Client: The target is the plasmid stabilization system protein from bacteria, and the binder is a nanobody.
Target sequence: MYQVIVLPKALKDLSNLDKSIAKRVTDKLMWLSDKIETINPLALKSNLSGFYKLKIGGYRALYDIDHIKKIIYVHKIGHRKEIYKY
Starting nanobody sequence: QVQLVESGGGSVQAGGSLRLSCAASGQTSSINVMGWFRQAPGKEREGVAALLTRIGIAYYADSVKGRFTVSLDNAKNTVYLQMNSLKPEDTALYYCAAAVEAHLGWTSEEEYDYWGQGTQVTVSA

Backbone model:
């Protein structure tokens, strides 16, 4: 089972969301950590190798994965129109 | 560098309520997760509830959902566990724990950096 660490920028992003939306995001991230070994997450093709995005309704969480340590690092969270600005 | 002190444990009849407190002192601004664990006699310690302190999102074990509520008083650096509709199976030593990293693995004891000494909750039939 992978661990999820919410990095400082993403934690600030969560703090700016309505609590119900933030809860859905964290629930989906925990779902991802449970399913990661059975899913082929899409690569973030336009920017960097190894970065992925998770869809949560109109929101996105940008993450990468350390498969050796089995850690998912969450870098940014935002609305789908805003996520690439950071 | 963070000390945690639990209080509010005691004895109560089934159906009753108790509120546990976990007062944090020291470098408390570095804490991003506060969790409650419990250990019943003859059982392994298990996660009960947790709170992402900066954003106020709480998680609960299925066995306590709807009965227990975790909350934070920022001014006092104190986390509470309101336990309602208590059952004999809730009898356990309850521990408060705190973590510096904002991890979502709230049931994993190894993710917590600081632990309290525990407070006993006893629920009689």
């Amino acid at each position: 089972m992978y661990q999820v660490i919410v990095l400082p920028k993403a934690l600030k992003d969560l703090s700016n969301l309505d609590k119900s939306i933030a809860k859905r995001v964290t629930d989906k991230l925990m779902w991802l950590s449970d399913k990661i070994e059975t899913i082929n997450p899409l690569a973030l093709k336009s920017n960097l190798s190894g970065f992925y995005k998770l869809k949560i309704g109109g929101y996105r969480a940008l993450y990468d994965i350390d498969h050796i340590k089995k850690i998912i690092y969450v870098h940014k969270i935002g609305h789908r129109k805003e996520i690439y600005k950071y | 560098q963070v000390q945690l002190v639990e209080s509010g444990g005691g004895s109560v009849q089934a159906g009753g309520s108790l509120r546990l407190s976990c007062a944090a002192s020291g470098q408390t601004s570095s804490i991003n997760v506060m969790g409650w664990f419990r250990q019943a006699p003859g059982k392994e310690r298990e996660g009960v509830a947790a709170l992402l302190t900066r954003i106020g999102i709480a998680y609960y074990a299925d066995s306590v959902k709807g009965r227990f509520t975790v909350s934070l008083d920022n001014a006092k650096n104190t986390v509470y566990l309101q336990m309602n509709s208590l059952k004999p199976e809730d009898t356990a030593l309850y521990y408060c724990a705190a973590a510096v990293e904002a991890h979502l693995g709230w049931t994993s004891e190894e993710e917590y950096d600081y632990w309290g000494q525990g407070t006993q909750v006893t629920v009689s039939a």
Everything said here about structure or binding comes from computer prediction, not from measurement. Residues are numbered sequentially along each chain as shown, not by an antibody scheme. The template is always the best design so far, so at first it is the starting nanobody. The first trial makes one mutation, G to V at position 56. What does that residue do, and what follows?

Consultant: G56 sits in CDR2, where it only grazes the target's K19. The mutation is predicted to be strongly deleterious, so the template stays as it is. With V56 the model no longer settles on a trustworthy placement of the nanobody, so there are no new contacts to read. A likely reason is size: glycine has no side chain, and valine adds bulk where the loop runs close to the target.

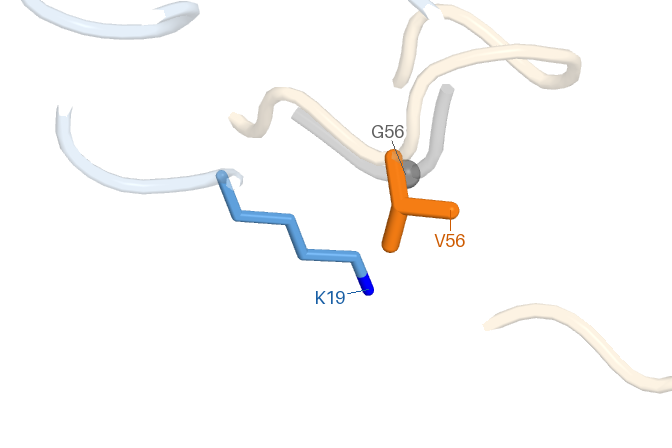
G to V at position 56, laid onto the earlier design's pose, with the old side chain in gray, the new one in orange and the target's K19 in blue. These views use one predicted model apiece and draw its polar contacts as dashes; a bond that most other predictions lack is treated as absent in the text.

Client: The next trial pairs Y to K at position 59 with L to V at position 104. What is at stake there?

Consultant: Both are contact residues. Y59, in CDR2, packs against the target's K23 and M30 and hydrogen-bonds to T26. L104, in CDR3, shares a backbone-to-backbone hydrogen bond with V4 and rests its side chain among V4, V6, T26, L29 and M30. The double mutant ranks far worse and is not carried forward. Its binding pose is not predicted with confidence. K59 would bring a positive charge towards the target's own K23, which may contribute, but the trial cannot divide the blame between the two mutations.

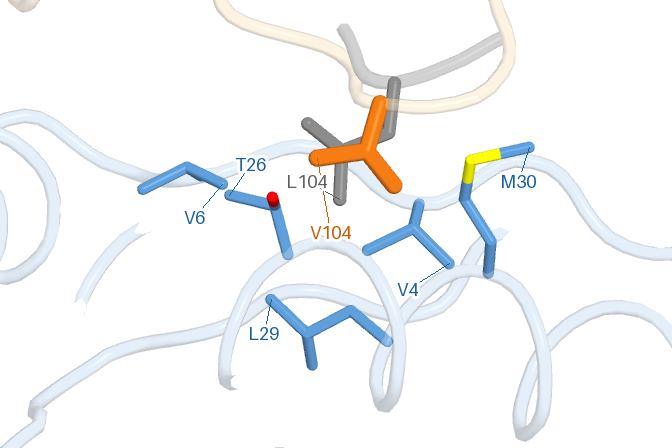
L to V at position 104, with the target's V4, V6, T26, L29 and M30.

Client: Now position 104 is changed alone, L to Q. Does a polar side chain of similar length serve?

Consultant: The leucine it replaces is the one nestled among V4, V6, T26, L29 and M30 of the target. In silico, Q104 underperforms the template by a wide margin, and the template is kept. No reliable interface is modelled for it. The probable cause is polarity, since glutamine's amide is a poor match for a mostly hydrophobic patch.

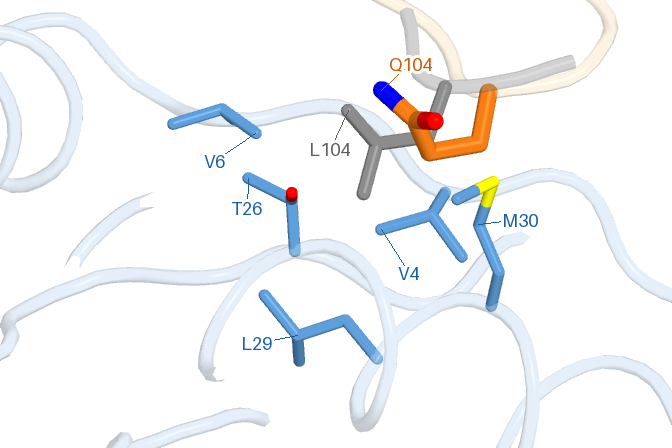
L to Q at position 104, laid onto the earlier design's pose, with the target's V4, V6, T26, L29 and M30.

Client: Two residues earlier in CDR3, A becomes K at position 102. What does the alanine contribute?

Consultant: A102 forms a backbone-to-backbone hydrogen bond with the target's V6, and its small side chain lies against L11. The lysine is expected to hurt binding badly, so the alanine stays. The prediction again loses a dependable pose. Lysine puts a long, charged side chain where a tiny one sat against a hydrophobic leucine, and that probably explains the loss.

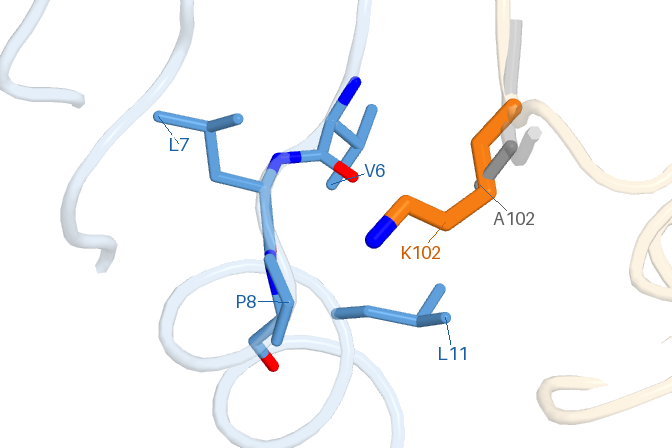
A to K at position 102, laid onto the earlier design's pose, with the target's V6, L7, P8 and L11.

Client: The following trial makes two mutations in CDR3, E to Y at position 101 and L to Y at position 104. How do they fare together?

Consultant: E101 has only a marginal contact with the target's I5, while L104 holds its central place against V4, V6, T26, L29 and M30. The pair is predicted to bind far worse than the template, which remains unchanged. Neither tyrosine can be assigned contacts, because the complex is not placed with confidence. Tyrosine at 104 is bulkier than leucine and carries a polar hydroxyl, a plausible problem in that patch, but the effect of Y101 is not separated from it.

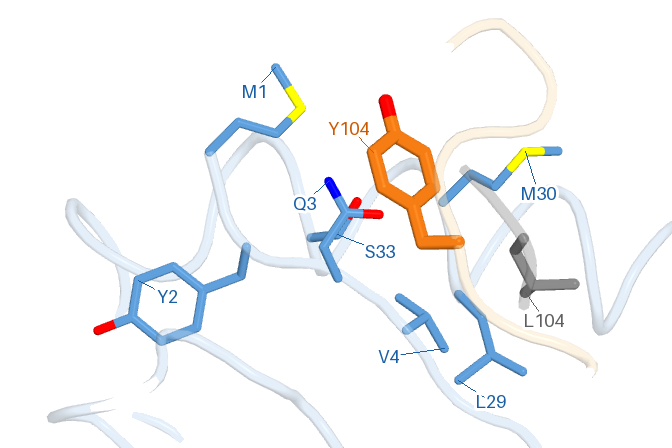
L to Y at position 104, laid onto the earlier design's pose, with the target's M1, Y2, Q3, V4, L29, M30 and S33.

Client: And L to F at position 104, on its own? That keeps the residue hydrophobic.

Consultant: It does, and the surroundings are the same: V4, V6, T26, L29 and M30, plus the backbone hydrogen bond to V4. Even so, F104 ranks far worse and the template keeps its leucine. The modelled complex is too uncertain to give contacts. Phenylalanine's ring is larger than leucine's side chain, so the likely lesson is that being hydrophobic is not enough here, and size matters too.

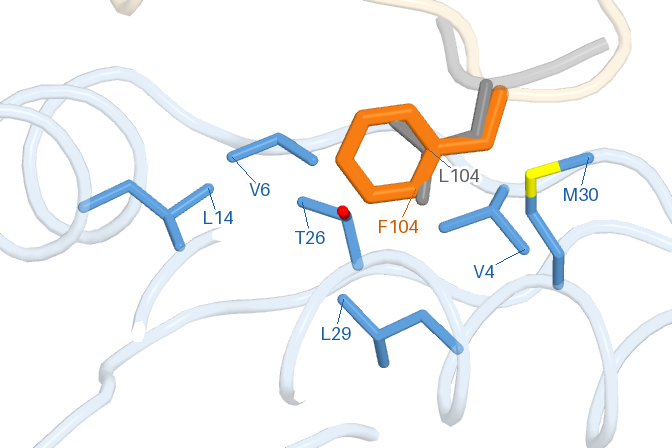
L to F at position 104, with the target's V4, V6, L14, T26, L29 and M30.

Client: Back in CDR2, I becomes V at position 55. What does the isoleucine touch, and does the trim matter?

Consultant: I55 packs against the target's L14 and S15. The mutation is predicted to be beneficial, so V55 joins the template. The valine rests on the same two residues, so the listed contacts do not explain the gain. Valine is slightly smaller and still hydrophobic, and it may simply fit a little more easily.

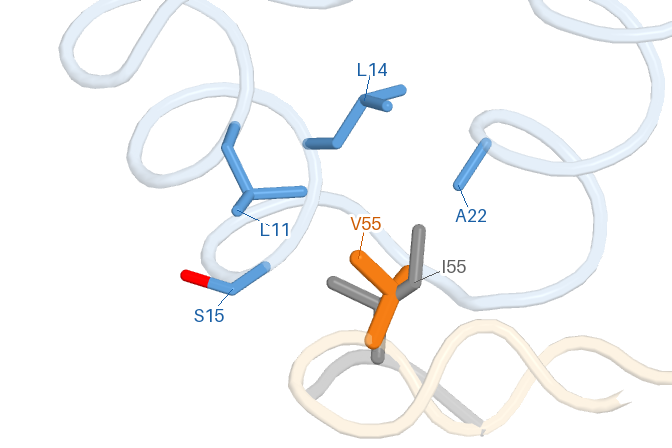
I to V at position 55, with the target's L11, L14, S15 and A22.

Client: CDR1 has not been touched yet. What about N to R at position 32?

Consultant: N32 is at the edge of the interface, with only a glancing contact to the target's L11. R32 is nonetheless expected to hurt severely, and the template keeps its asparagine. The arginine makes the same slight contact with L11, so nothing in the contacts accounts for so large a drop.

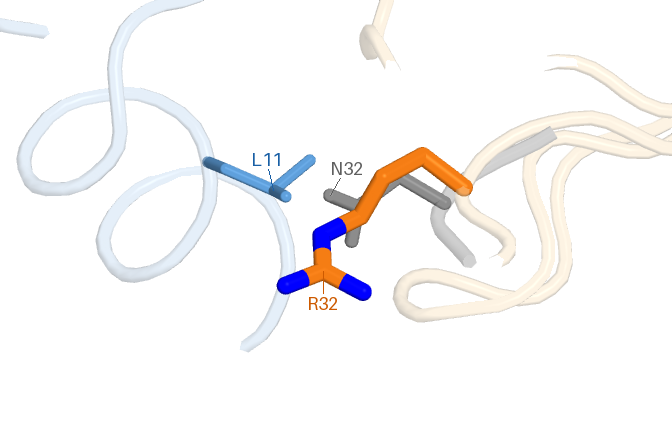
N to R at position 32, with the target's L11.

Client: Position 104 comes up again, this time L to I, which has the same atoms in a different arrangement. What happens?

Consultant: The leucine's partners are still V4, V6, T26, L29 and M30. I104 is predicted to bind worse, though not drastically so, and L104 stays. The isoleucine keeps the backbone hydrogen bond with V4 and still packs on V4, T26 and L29, but it loses V6 and M30. Elsewhere, the nanobody's Y59 no longer packs on K23, while the backbone of G56 gains a hydrogen bond to K19 and T107 comes to rest on Q3. Isoleucine branches closer to the backbone, so it probably reaches less of the patch.

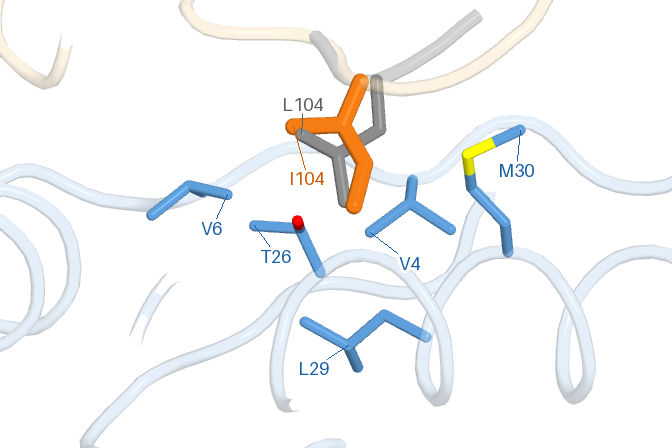
L to I at position 104, with the target's V4, V6, T26, L29 and M30.

Client: Then N to M at position 32, an uncharged alternative to the arginine. Does it change the picture?

Consultant: The asparagine's only neighbor of note is the target's L11, and that contact is faint. M32 underperforms the template in silico, by less than the arginine did, and is dropped. Its contact with L11 is just as faint. Both replacements are longer than asparagine, so size may be the trouble, but the contacts do not show it.

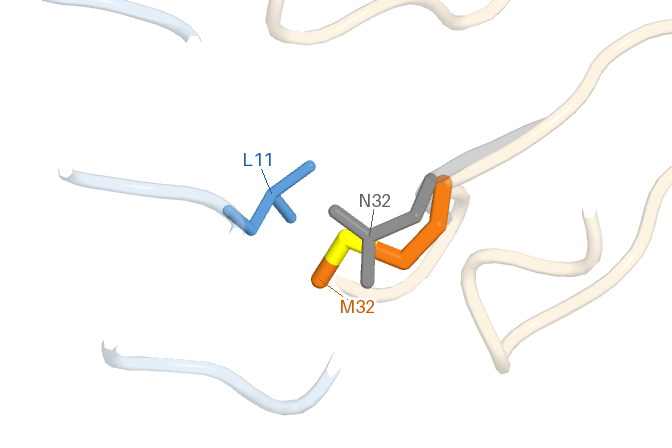
N to M at position 32, with the target's L11.

Client: In CDR3, G becomes K at position 105. What is the glycine doing there?

Consultant: Nothing steady, as G105 has no lasting contact with the target. The lysine is predicted to bind far better, and K105 enters the template. Its side chain forms a salt bridge with the target's D34 and hydrogen bonds to S33 and to the backbone of Y2, and it packs on Q3 and M30. The backbone at 105 also hydrogen-bonds to Q3. Nearby, H103 begins to pack on Q3, while E111 gives up a hydrogen bond to that residue. The likely reason is charge: a positive side chain now meets an acidic residue that had no such partner at this position.

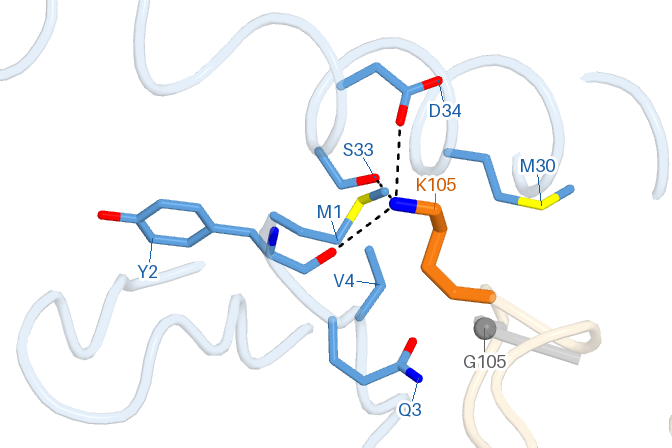
G to K at position 105, with the target's M1, Y2, Q3, V4, M30, S33 and D34.

Client: Next come A to D at position 58 and A to I at position 102, made together. What do those alanines touch?

Consultant: A58, in CDR2, just brushes the target's K23. A102 has its backbone hydrogen bond with V6 and its packing on L11. The double mutant ranks far worse, and both alanines remain. D58 still only brushes K23, despite the opposite charge. I102 keeps the hydrogen bond and packs on both V6 and L11, but the nanobody's L52 loses L11 and K105 loses M30. The larger isoleucine may be crowding its neighbors, though the trial cannot say which mutation does the harm.

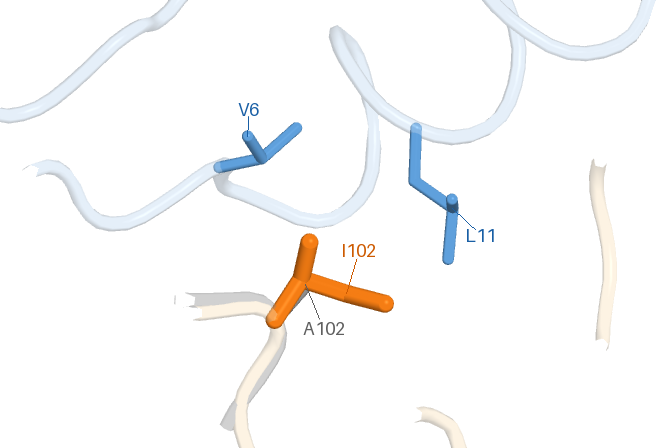
A to I at position 102, with the target's V6 and L11.

Client: Another pair: I to T at position 57 and L to Y at position 104. How does that turn out?

Consultant: I57, in CDR2, packs on the target's A22 and K23, and L104 occupies its usual patch of V4, V6, T26, L29 and M30. Together the mutations are predicted to be highly deleterious, and the template is unchanged. No pose is firm enough to interpret. Tyrosine's extra bulk and polarity at 104 are again a reasonable suspect, but T57 was changed at the same time and may share the blame.

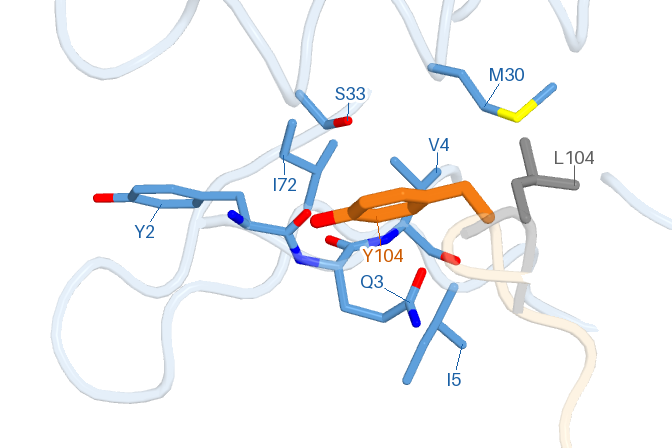
L to Y at position 104, laid onto the earlier design's pose, with the target's Y2, Q3, V4, I5, M30, S33 and I72.

Client: Two more CDR3 positions change at once, H to F at position 103 and E to M at position 111. What do they face?

Consultant: H103 and E111 both pack on the target's Q3. The pair outperforms the template in silico, so F103 and M111 are carried forward together. Both new side chains still pack on Q3, and the contacts alone do not reveal where the improvement comes from. Each replacement is less polar than the residue before it, which may favor packing, but the credit cannot be split between them.

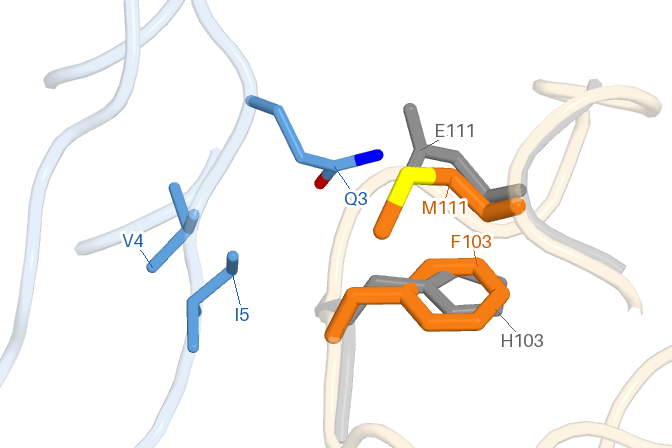
H to F at position 103 and E to M at position 111, with the target's Q3, V4 and I5.

Client: Position 57 returns, now alone, I to P. Is the isoleucine needed?

Consultant: I57 lies against A22 and K23 of the target. Proline there is predicted to be neutral, ranking about the same, so the template keeps I57. P57 packs on the same two residues, although the nanobody's L52 loses its contact with L11. Both side chains are nonpolar, which may be why the exchange costs so little.

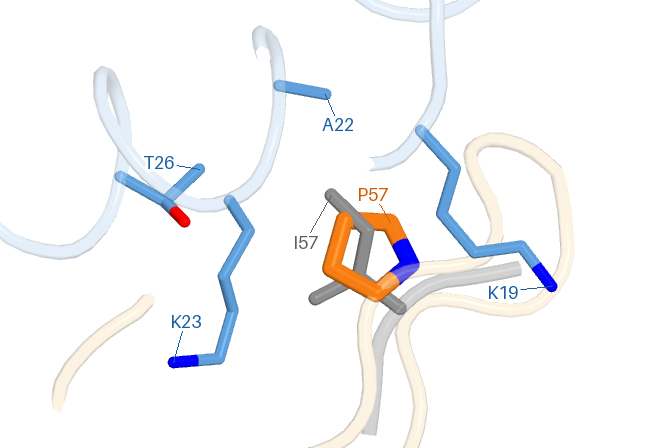
I to P at position 57, with the target's K19, A22, K23 and T26.

Client: And at position 55, V to W? The valine there came from an earlier trial.

Consultant: V55 packs on the target's L14 and S15. The tryptophan is predicted to bind worse, and V55 stays. W55 does reach further, adding L11 to L14 and S15, but the nanobody's L52 loses L11 and Y59 loses K23. The large aromatic side chain probably gains its contact at its neighbors' expense.

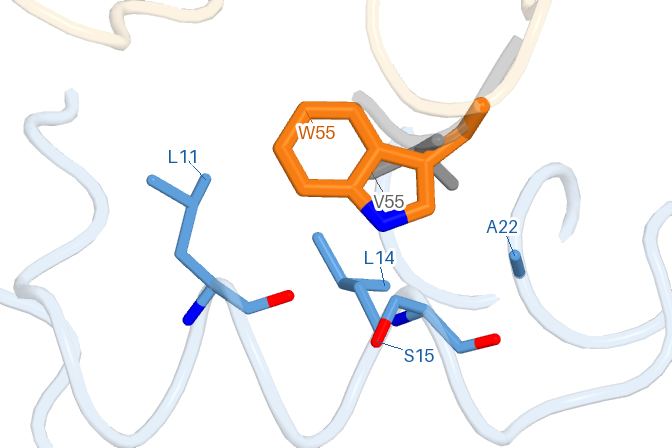
V to W at position 55, with the target's L11, L14, S15 and A22.

Client: Which design stands as the best overall, then?

Consultant: It is the template that came out of the H103F and E111M trial. It differs from the starting nanobody by V55, F103, K105 and M111, and it is predicted to bind far better than that start, with a confidently modelled interface.
Best design sequence: QVQLVESGGGSVQAGGSLRLSCAASGQTSSINVMGWFRQAPGKEREGVAALLTRVGIAYYADSVKGRFTVSLDNAKNTVYLQMNSLKPEDTALYYCAAAVEAFLKWTSEEMYDYWGQGTQVTVSA

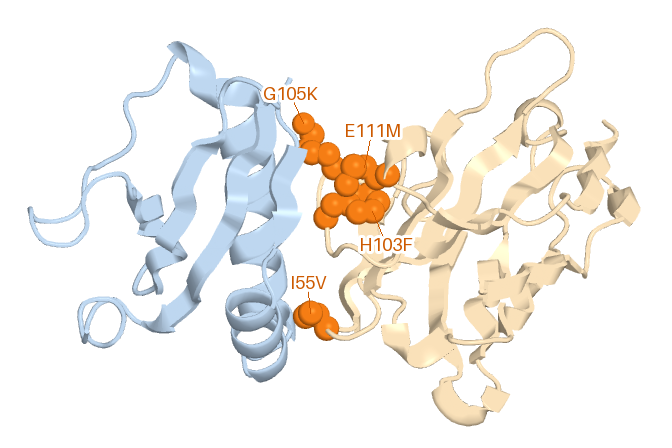
The whole final complex, with the target in pale blue, the nanobody in pale orange, and the side chains that differ from the start as orange spheres.

Client: What does this target want from a binder?

Consultant: The predictions favor a CDR3 that pairs its backbone with the target's V4 and V6, and a CDR2 that lies along the helices nearby. Position 104 is the most demanding. It wants leucine: isoleucine ranks worse, and glutamine or phenylalanine far worse. Valine and tyrosine also fail there, but only alongside other mutations.

Position 102 favors a small residue. Lysine alone is strongly unfavorable, while isoleucine was tried only with D58. Position 105 rewards a positive, hydrogen-bonding side chain that can reach D34, S33 and Y2, and this is the largest predicted gain from a single mutation.

In CDR2, position 55 suits a compact hydrophobic residue, with valine ranking above both isoleucine and tryptophan. Position 57 accepts isoleucine or proline, and threonine remains unresolved. Y59 appears useful through T26, K23 and M30, but its only replacement was paired with a change at 104. Glycine at 56 and asparagine at 32 are best left alone, even though they barely meet the target. Phenylalanine at 103 and methionine at 111 are favored as a pair, against Q3.

What to avoid, then, is polarity or extra bulk at 104, a long charged side chain at 102, and added size at 56. A new contact is also no guarantee: W55 gains one and is still predicted to bind worse.